# Substitutions in a nanobody against Faecalicoccus Prp

The target is the ribosomal-processing cysteine protease Prp from Faecalicoccus: MIHISIHQTDEDCEITIDGHAQYAEPGKDIVCSAVSTLFDTLMSALQLSSSEVYEYEDPPKARIKRVDEWAGSSIDIFRIGVRGVEAQYPDYVSVSDW

The starting binder is a nanobody (VHH): QVQLVETGGGLVQAGGSLRLSCAASGNSLRFNVMGWYRQAPGKQRELVAAITDTGITRYADSVQGRFTISRDNAKNAVYLQMNSLTPEDTAVYFCNATIRRTSGERRIERYWGQGTQVTVSS

The two are predicted to dock like this:
Amino acid sequence: MIHISIHQTDEDCEITIDGHAQYAEPGKDIVCSAVSTLFDTLMSALQLSSSEVYEYEDPPKARIKRVDEWAGSSIDIFRIGVRGVEAQYPDYVSVSDW
Amino acid sequence: QVQLVETGGGLVQAGGSLRLSCAASGNSLRFNVMGWYRQAPGKQRELVAAITDTGITRYADSVQGRFTISRDNAKNAVYLQMNSLTPEDTAVYFCNATIRRTSGERRIERYWGQGTQVTVSS
Repeated sequence: MIHISIHQTDEDCEITIDGHAQYAEPGKDIVCSAVSTLFDTLMSALQLSSSEVYEYEDPPKARIKRVDEWAGSSIDIFRIGVRGVEAQYPDYVSVSDW
Repeated sequence: QVQLVETGGGLVQAGGSLRLSCAASGNSLRFNVMGWYRQAPGKQRELVAAITDTGITRYADSVQGRFTISRDNAKNAVYLQMNSLTPEDTAVYFCNATIRRTSGERRIERYWGQGTQVTVSS
């Protein structure tokens, strides 16, 4: 199961993606692919923000400092995307937004 | 080490135009995003415009419709056409470029130029 954590404060946001969907074999798992694509798209979009962005691996994690309007909107699109995947595959994806 | 070099700043009367240019020395990196920030005396540095390597653009509200960002990927250069300039556009303009690295602890790197002065007189 993939656990997606989104924690936003007044100025900052932290996103962690932990675990595996185990929907299909590695390389054929469309649920893992969907989540990975949404995260990579978010990281690319954040390059257009003035926010300071730190990205980590194992597990995938992002720390966004001084969230500007662009970063906030990009994070909101990420929320919409992962909630859509959660709704379609509720046994494989869980989103915690706090 | 990457250095961004800005050119095209100067003094111009209100209503006039300027074109800023920025190119990376060393020409070894392919930037994902290039852009322009500005800083007026006593103010924080603010985004003016940014452009991705695929042509997606973003502008500050205060410059929308007056400024146009473009880039030349072959020259690793970014340009800012500034039209209908007002005294409120007076600032030091900084070139900015970013790269998202595929490895390492910090995967988004930002590079800055030294800045070029733009002064708009009334």

The site spans a target helix (D40, M43, Q47, L48), the following loop and a strand (V53 to Y56), with E57, D68 and W70 nearby. Initially, the binder's CDR1 meets Q47 and L48, CDR2 reaches L48, D68 and W70, and CDR3 covers helix, loop and strand. Numbering is sequential along each chain, not by an antibody scheme. All structures and effects come from computational assessment of the interface, not from experiment. Each trial modifies the parent, the best design so far.

## 1. I99Y and R107Y

With I99Y and R107Y, the binder greatly underperforms the parent in silico. R107 forms a salt bridge with target E55 that tyrosine cannot make, while I99 only grazes target Q47. The variant cannot be placed reliably, and neither substitution can be singled out.

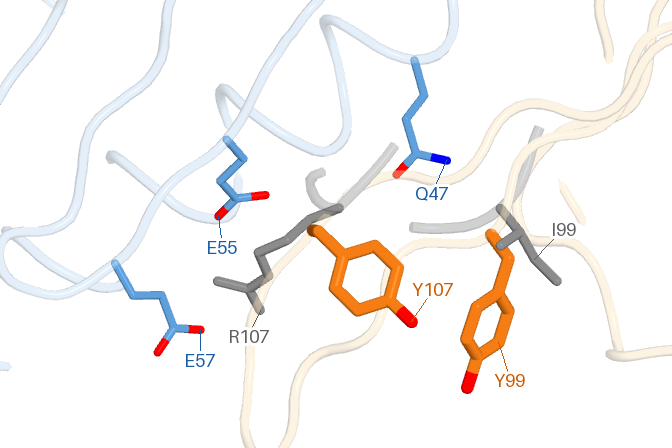
R107Y and I99Y near target Q47, E55 and E57, with old side chains gray, new ones orange and target residues blue. In every panel, a dashed line is a polar contact in that particular model; a bond that most other predictions lack is treated as absent in the text.

## 2. E105S and I108V

E105S with I108V is predicted to be neutral, so the parent stays. Both shorter side chains loosen their contacts, serine with target Y56 and valine with target Q47 and V53, at no evident net cost.

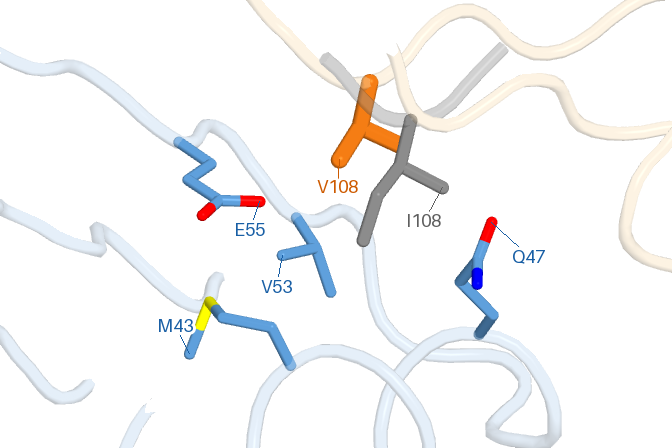
I108V among target M43, Q47, V53 and E55.

## 3. T98V

T98V matches the parent in silico and is not kept. Replacing the hydroxyl with a methyl trades a hydrogen bond to target Q47 for packing against it, suggesting that either contact serves here.

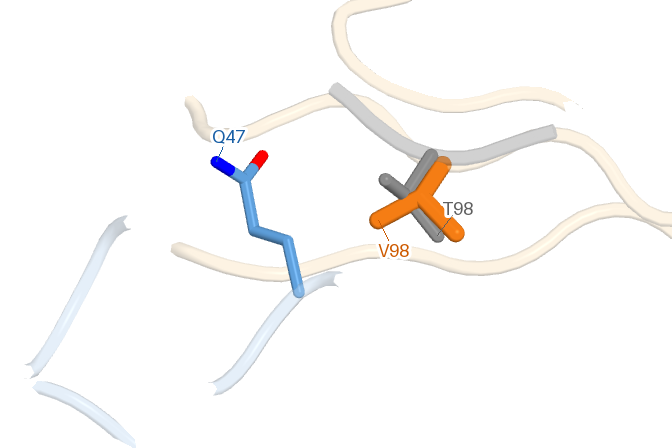
T98V beside target Q47.

## 4. R100L, G104S and R110N

The combination of R100L, G104S and R110N is predicted to be strongly deleterious, with no dependable binding mode. In the parent, R100 pairs with target D40 and E55, and R110 hydrogen-bonds to the target loop backbone. Removing two positive charges beside an acidic surface is a plausible cause, though serine may also restrict CDR3.

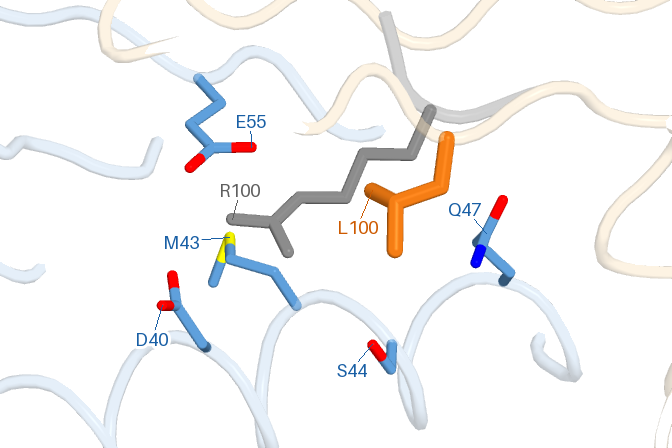
R100L, overlaid on the parent's pose, near target D40, M43 and E55.

## 5. R106E

R106E outperforms the parent in silico and is carried forward. The charge reversal gives up a salt bridge to target E52 and packing against Y54, and binder R110 loses its loop hydrogen bonds. However, binder R107 gains a backbone-to-backbone hydrogen bond with target E55, against which binder I108 now rests. The benefit may come from CDR3 lying better along the strand.

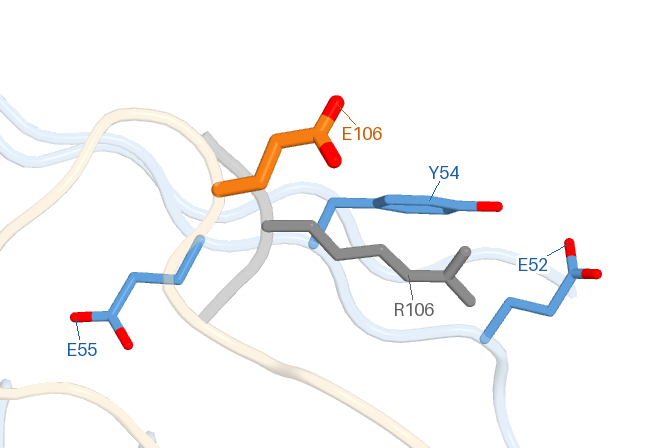
R106E with target E52, Y54 and E55.

## 6. A50I, G104S and R110Y

Together, A50I, G104S and R110Y underperform by a wide margin in silico, leaving the binder's placement uncertain. The parent's G104 hydrogen-bonds through its backbone to target E57, and R110 only skims the target. Isoleucine might crowd target L48, or serine might distort CDR3, but the effects are not separated.

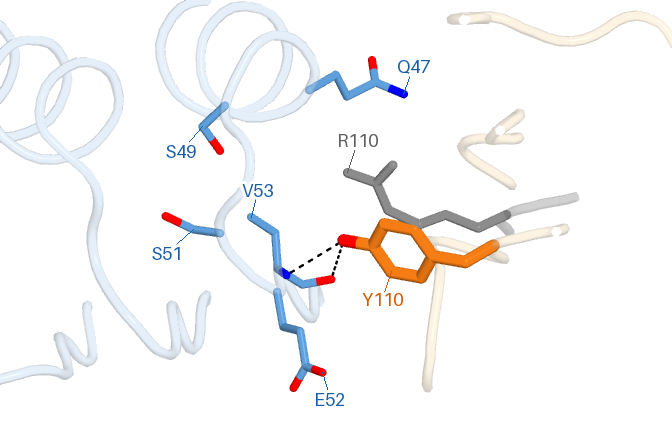
R110Y near target Q47, S49 and S51.

## 7. V33T and T98I

V33T plus T98I is predicted to be beneficial, and this design becomes the parent. The two positions swap roles around target Q47: T33 adds a hydrogen bond while keeping its packing, and I98 replaces a hydrogen bond with nonpolar contact. This arrangement may better suit glutamine's polar tip and aliphatic stem.

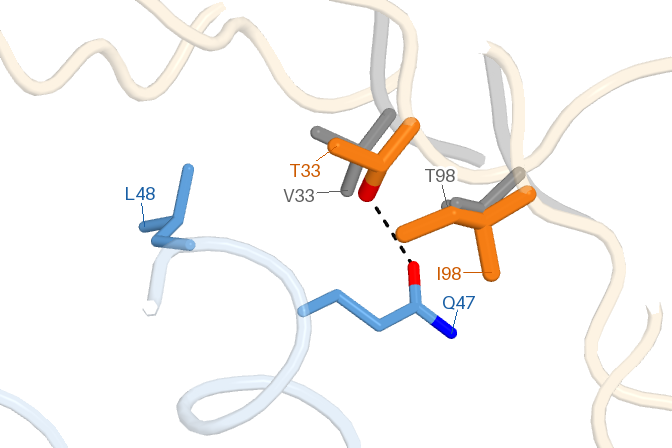
V33T and T98I beside target Q47 and L48.

## 8. I51V, R58S and R107W

A variant carrying I51V, R58S and R107W severely underperforms in silico and finds no convincing orientation. Binder R58 hydrogen-bonds to the target's L48 backbone, lies against W70 and pairs with D68, which serine is too short to reproduce. Tryptophan also removes the charge facing target E55. Either loss could matter, whereas I51 has little direct contact.

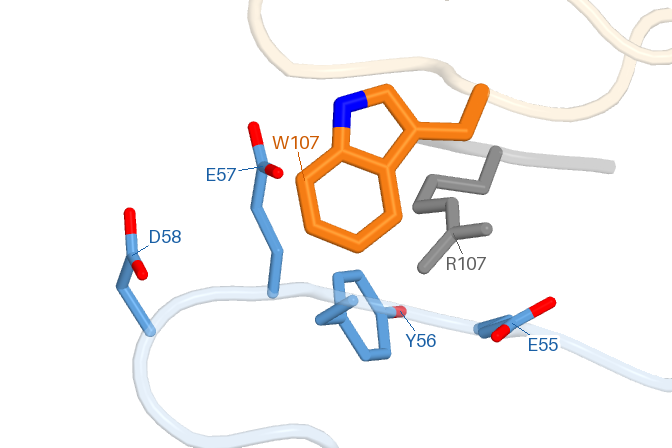
R107W, overlaid on the parent's pose, near target E55 to D58.

## 9. T52L and G104E

The predicted effect of T52L with G104E is neutral, and neither is adopted here. Leucine keeps the contact with target L48, which binder A50 now joins. Position 104 loses its backbone hydrogen bond to target E57 while binder E105 gains one, so the changes may offset each other.

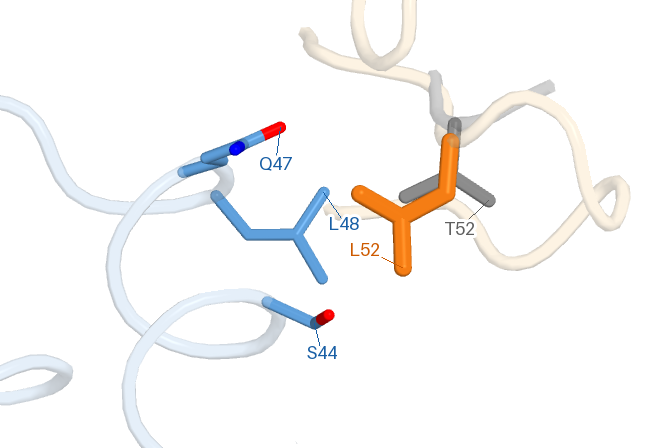
T52L near target S44, Q47 and L48.

## 10. N32Y, R58H and R107G

N32Y, R58H and R107G are jointly predicted to be highly deleterious, and no reliable complex emerges. N32 only brushes target Q47, but the arginines supply salt bridges to target D68 and E55. Neither the shorter, mostly uncharged histidine nor glycine is likely to replace them.

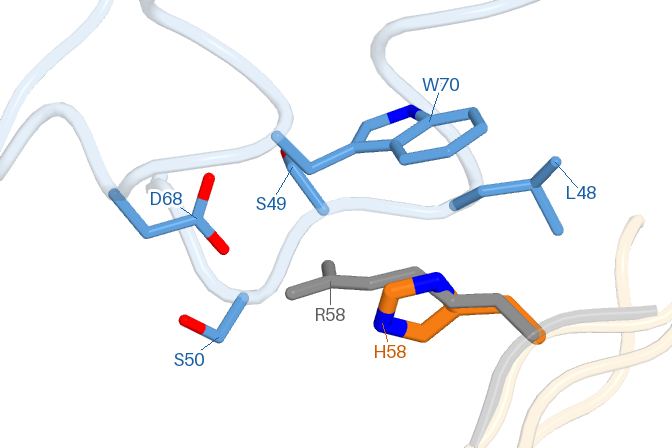
R58H, overlaid on the parent's pose, with target L48, D68 and W70.

## 11. E105K

E105K performs on a par with the parent in silico and is set aside. Both side chains make only glancing contact with target E55 and Y56, which probably explains why reversing the charge matters little.

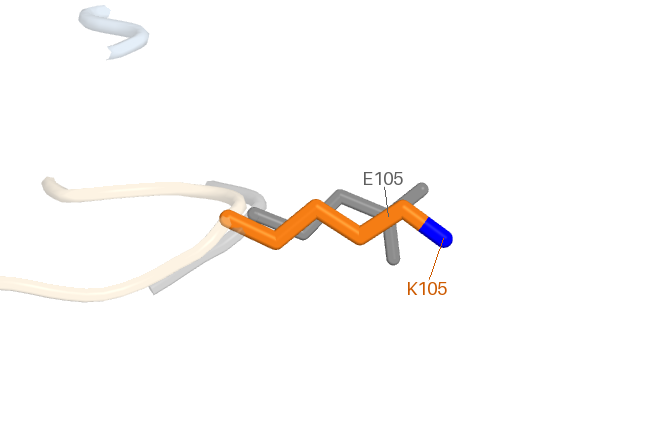
E105K, with no target residue close enough to be drawn.

## 12. T52L, T102R and R107K

With T52L, T102R and R107K, the design outperforms the parent in silico and replaces it. L52 and A50 both rest against target L48, a hydrophobic match, and R102 brings a positive charge to the edge of target E57. K107 preserves arginine's salt bridge, packing and backbone hydrogen bond with target E55. The gain cannot be assigned to any one substitution.

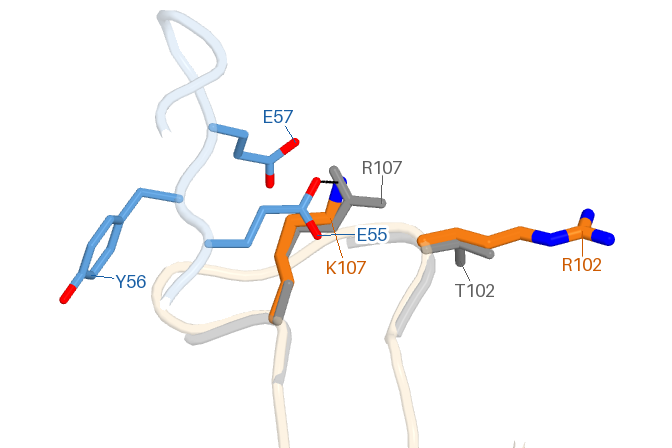
R107K and T102R near target E55, Y56 and E57.

## 13. E106R and K107R

The reversions E106R and K107R underperform in silico. Position 106 loses its contact with target Y56, and position 107 its salt bridge and backbone bond with target E55. Since R107 makes both bonds in earlier parents containing E106, its neighbor may be what shifts CDR3 away from the strand.

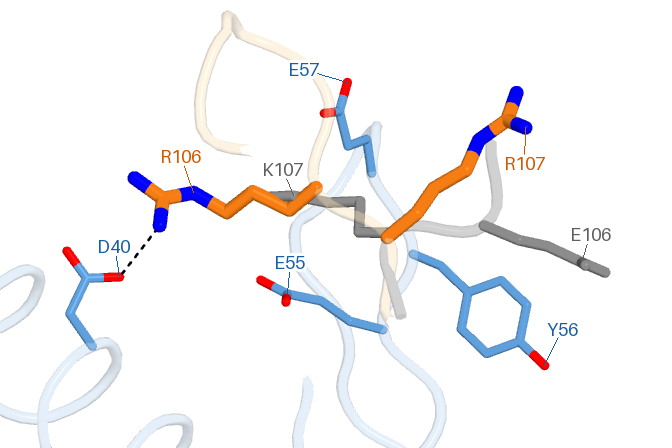
K107R and E106R with target D40, E55, Y56 and E57.

## 14. L52V and I108V

Pairing L52V with I108V is predicted to be strongly deleterious. V52 still meets target L48, but V108 loses isoleucine's close fit against target Y54 and E55, and binder E106 no longer rests on target Y56. I108V is tolerated alongside E105S in trial 2, so any need for the larger side chain seems to depend on the present CDR3 arrangement. V52 may also contribute.

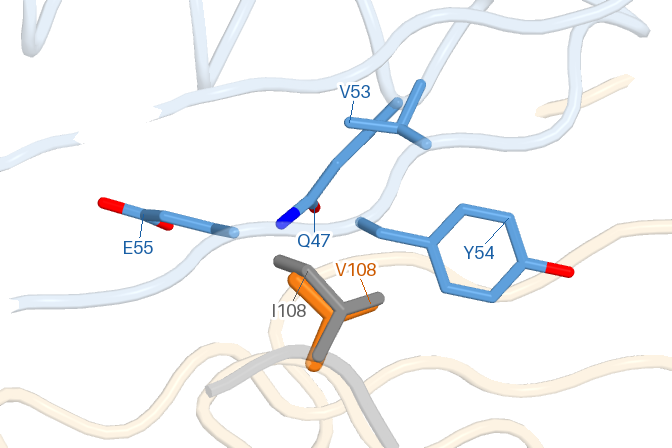
I108V beside target Q47, V53, Y54 and E55.

## 15. T33V and L52T

After T33V and L52T, the binder underperforms the parent in silico. Valine cannot hydrogen-bond to target Q47, and although T52 still contacts target L48, binder A50 ceases to press against it. Either loss could account for the decline.

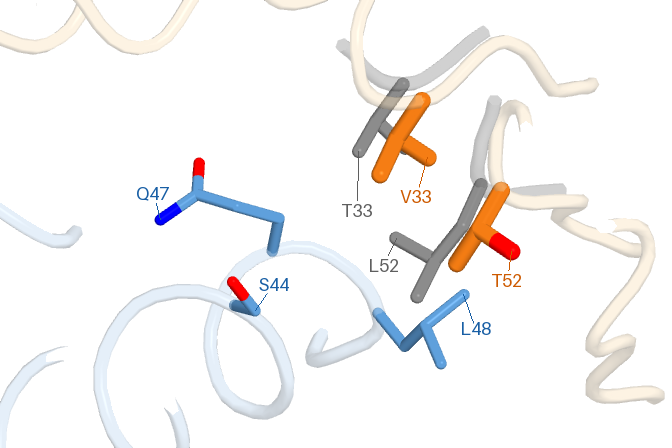
T33V and L52T near target S44, Q47 and L48.

## 16. A50Y and R100K

For A50Y with R100K, the prediction is sharply deleterious, and the complex is too uncertain to show new contacts. Tyrosine may be too large for alanine's place against target L48. Lysine keeps the charge but may not span target D40 and E55 as arginine's broad guanidinium group does.

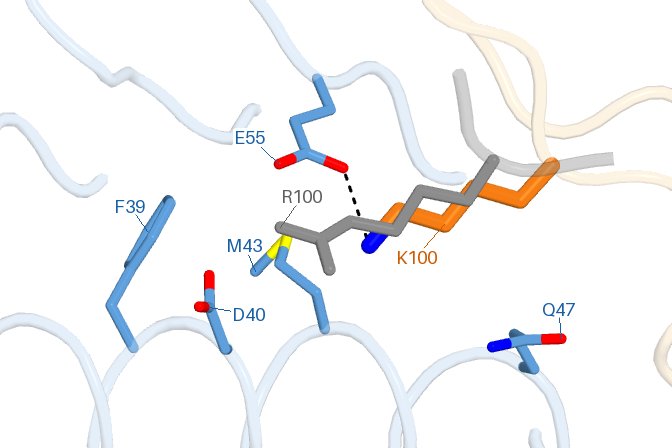
R100K among target D40, M43, Q47 and E55.

## 17. R110K

R110K is predicted to be neutral, leaving the parent unchanged. Both residues sit loosely by target S51 and V53, so this conservative exchange appears to have little to disturb.

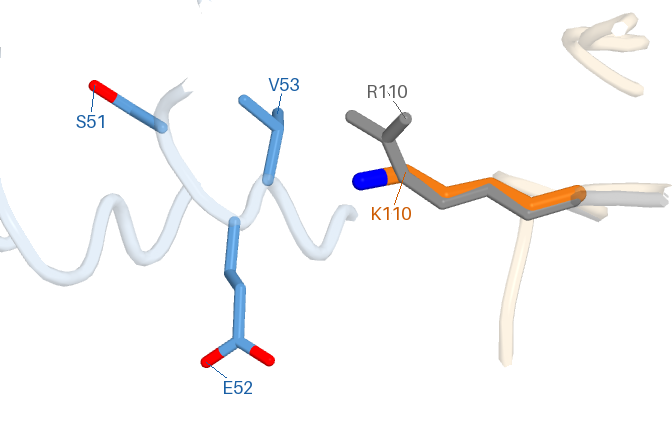
R110K near target S51, E52 and V53.

## 18. R100Q

R100Q alone greatly underperforms in silico. Glutamine hydrogen-bonds to target Q47 and E55 but forfeits the salt bridges to D40 and E55 and the packing against M43. Neutral hydrogen bonds appear to be a poor replacement for a long cation between two carboxylates.

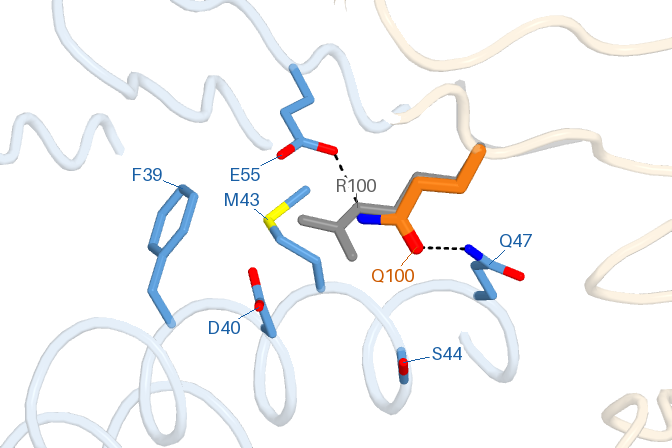
R100Q with target D40, M43, Q47 and E55.

## 19. S103N and R110W

S103N together with R110W is predicted to be deleterious. Position 103 remains in marginal contact with target E57, as does position 110 with target S51 and V53. The contacts do not explain the decline.

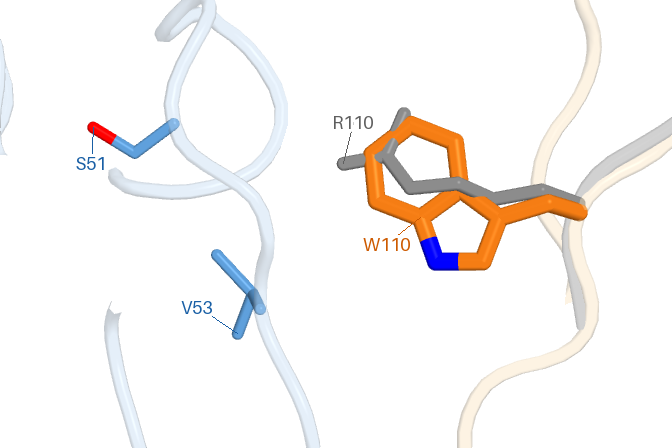
R110W beside target S51 and V53.

## The best design and what the target favors

The best design comes from trial 12: QVQLVETGGGLVQAGGSLRLSCAASGNSLRFNTMGWYRQAPGKQRELVAAILDTGITRYADSVQGRFTISRDNAKNAVYLQMNSLTPEDTAVYFCNAIIRRRSGEEKIERYWGQGTQVTVSS

It carries V33T, T52L, T98I, T102R, R106E and R107K, far outperforms the starting design in silico, and has a confidently predicted interface.

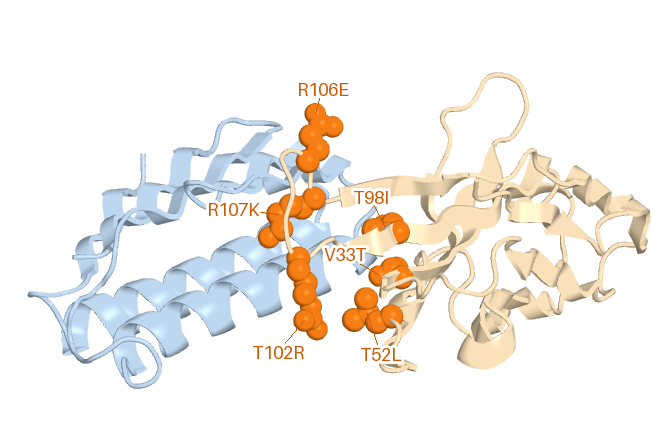
The final complex, with the target pale blue, the binder pale orange and side chains that differ from the start as orange spheres.

The predictions favor long, positive side chains facing the target's acids: binder R100 between D40 and E55, R58 at D68 and W70, and lysine or arginine at 107 against E55. Only R100 is tested in isolation. On the helix, they favor T33 and I98 around target Q47, and a small A50 with a hydrophobic L52 against target L48. Along the strand, they favor E106 and I108, which accompany backbone pairing between binder 107 and target E55.

The changes to avoid, on these predictions, are removing those three positive charges, enlarging position 50, and shortening 52 and 108 together, although most of this evidence comes from combined substitutions. Peripheral positions 105 and 110 accept lysine without predicted gain, so positive charge appears most useful where it meets a specific acidic partner.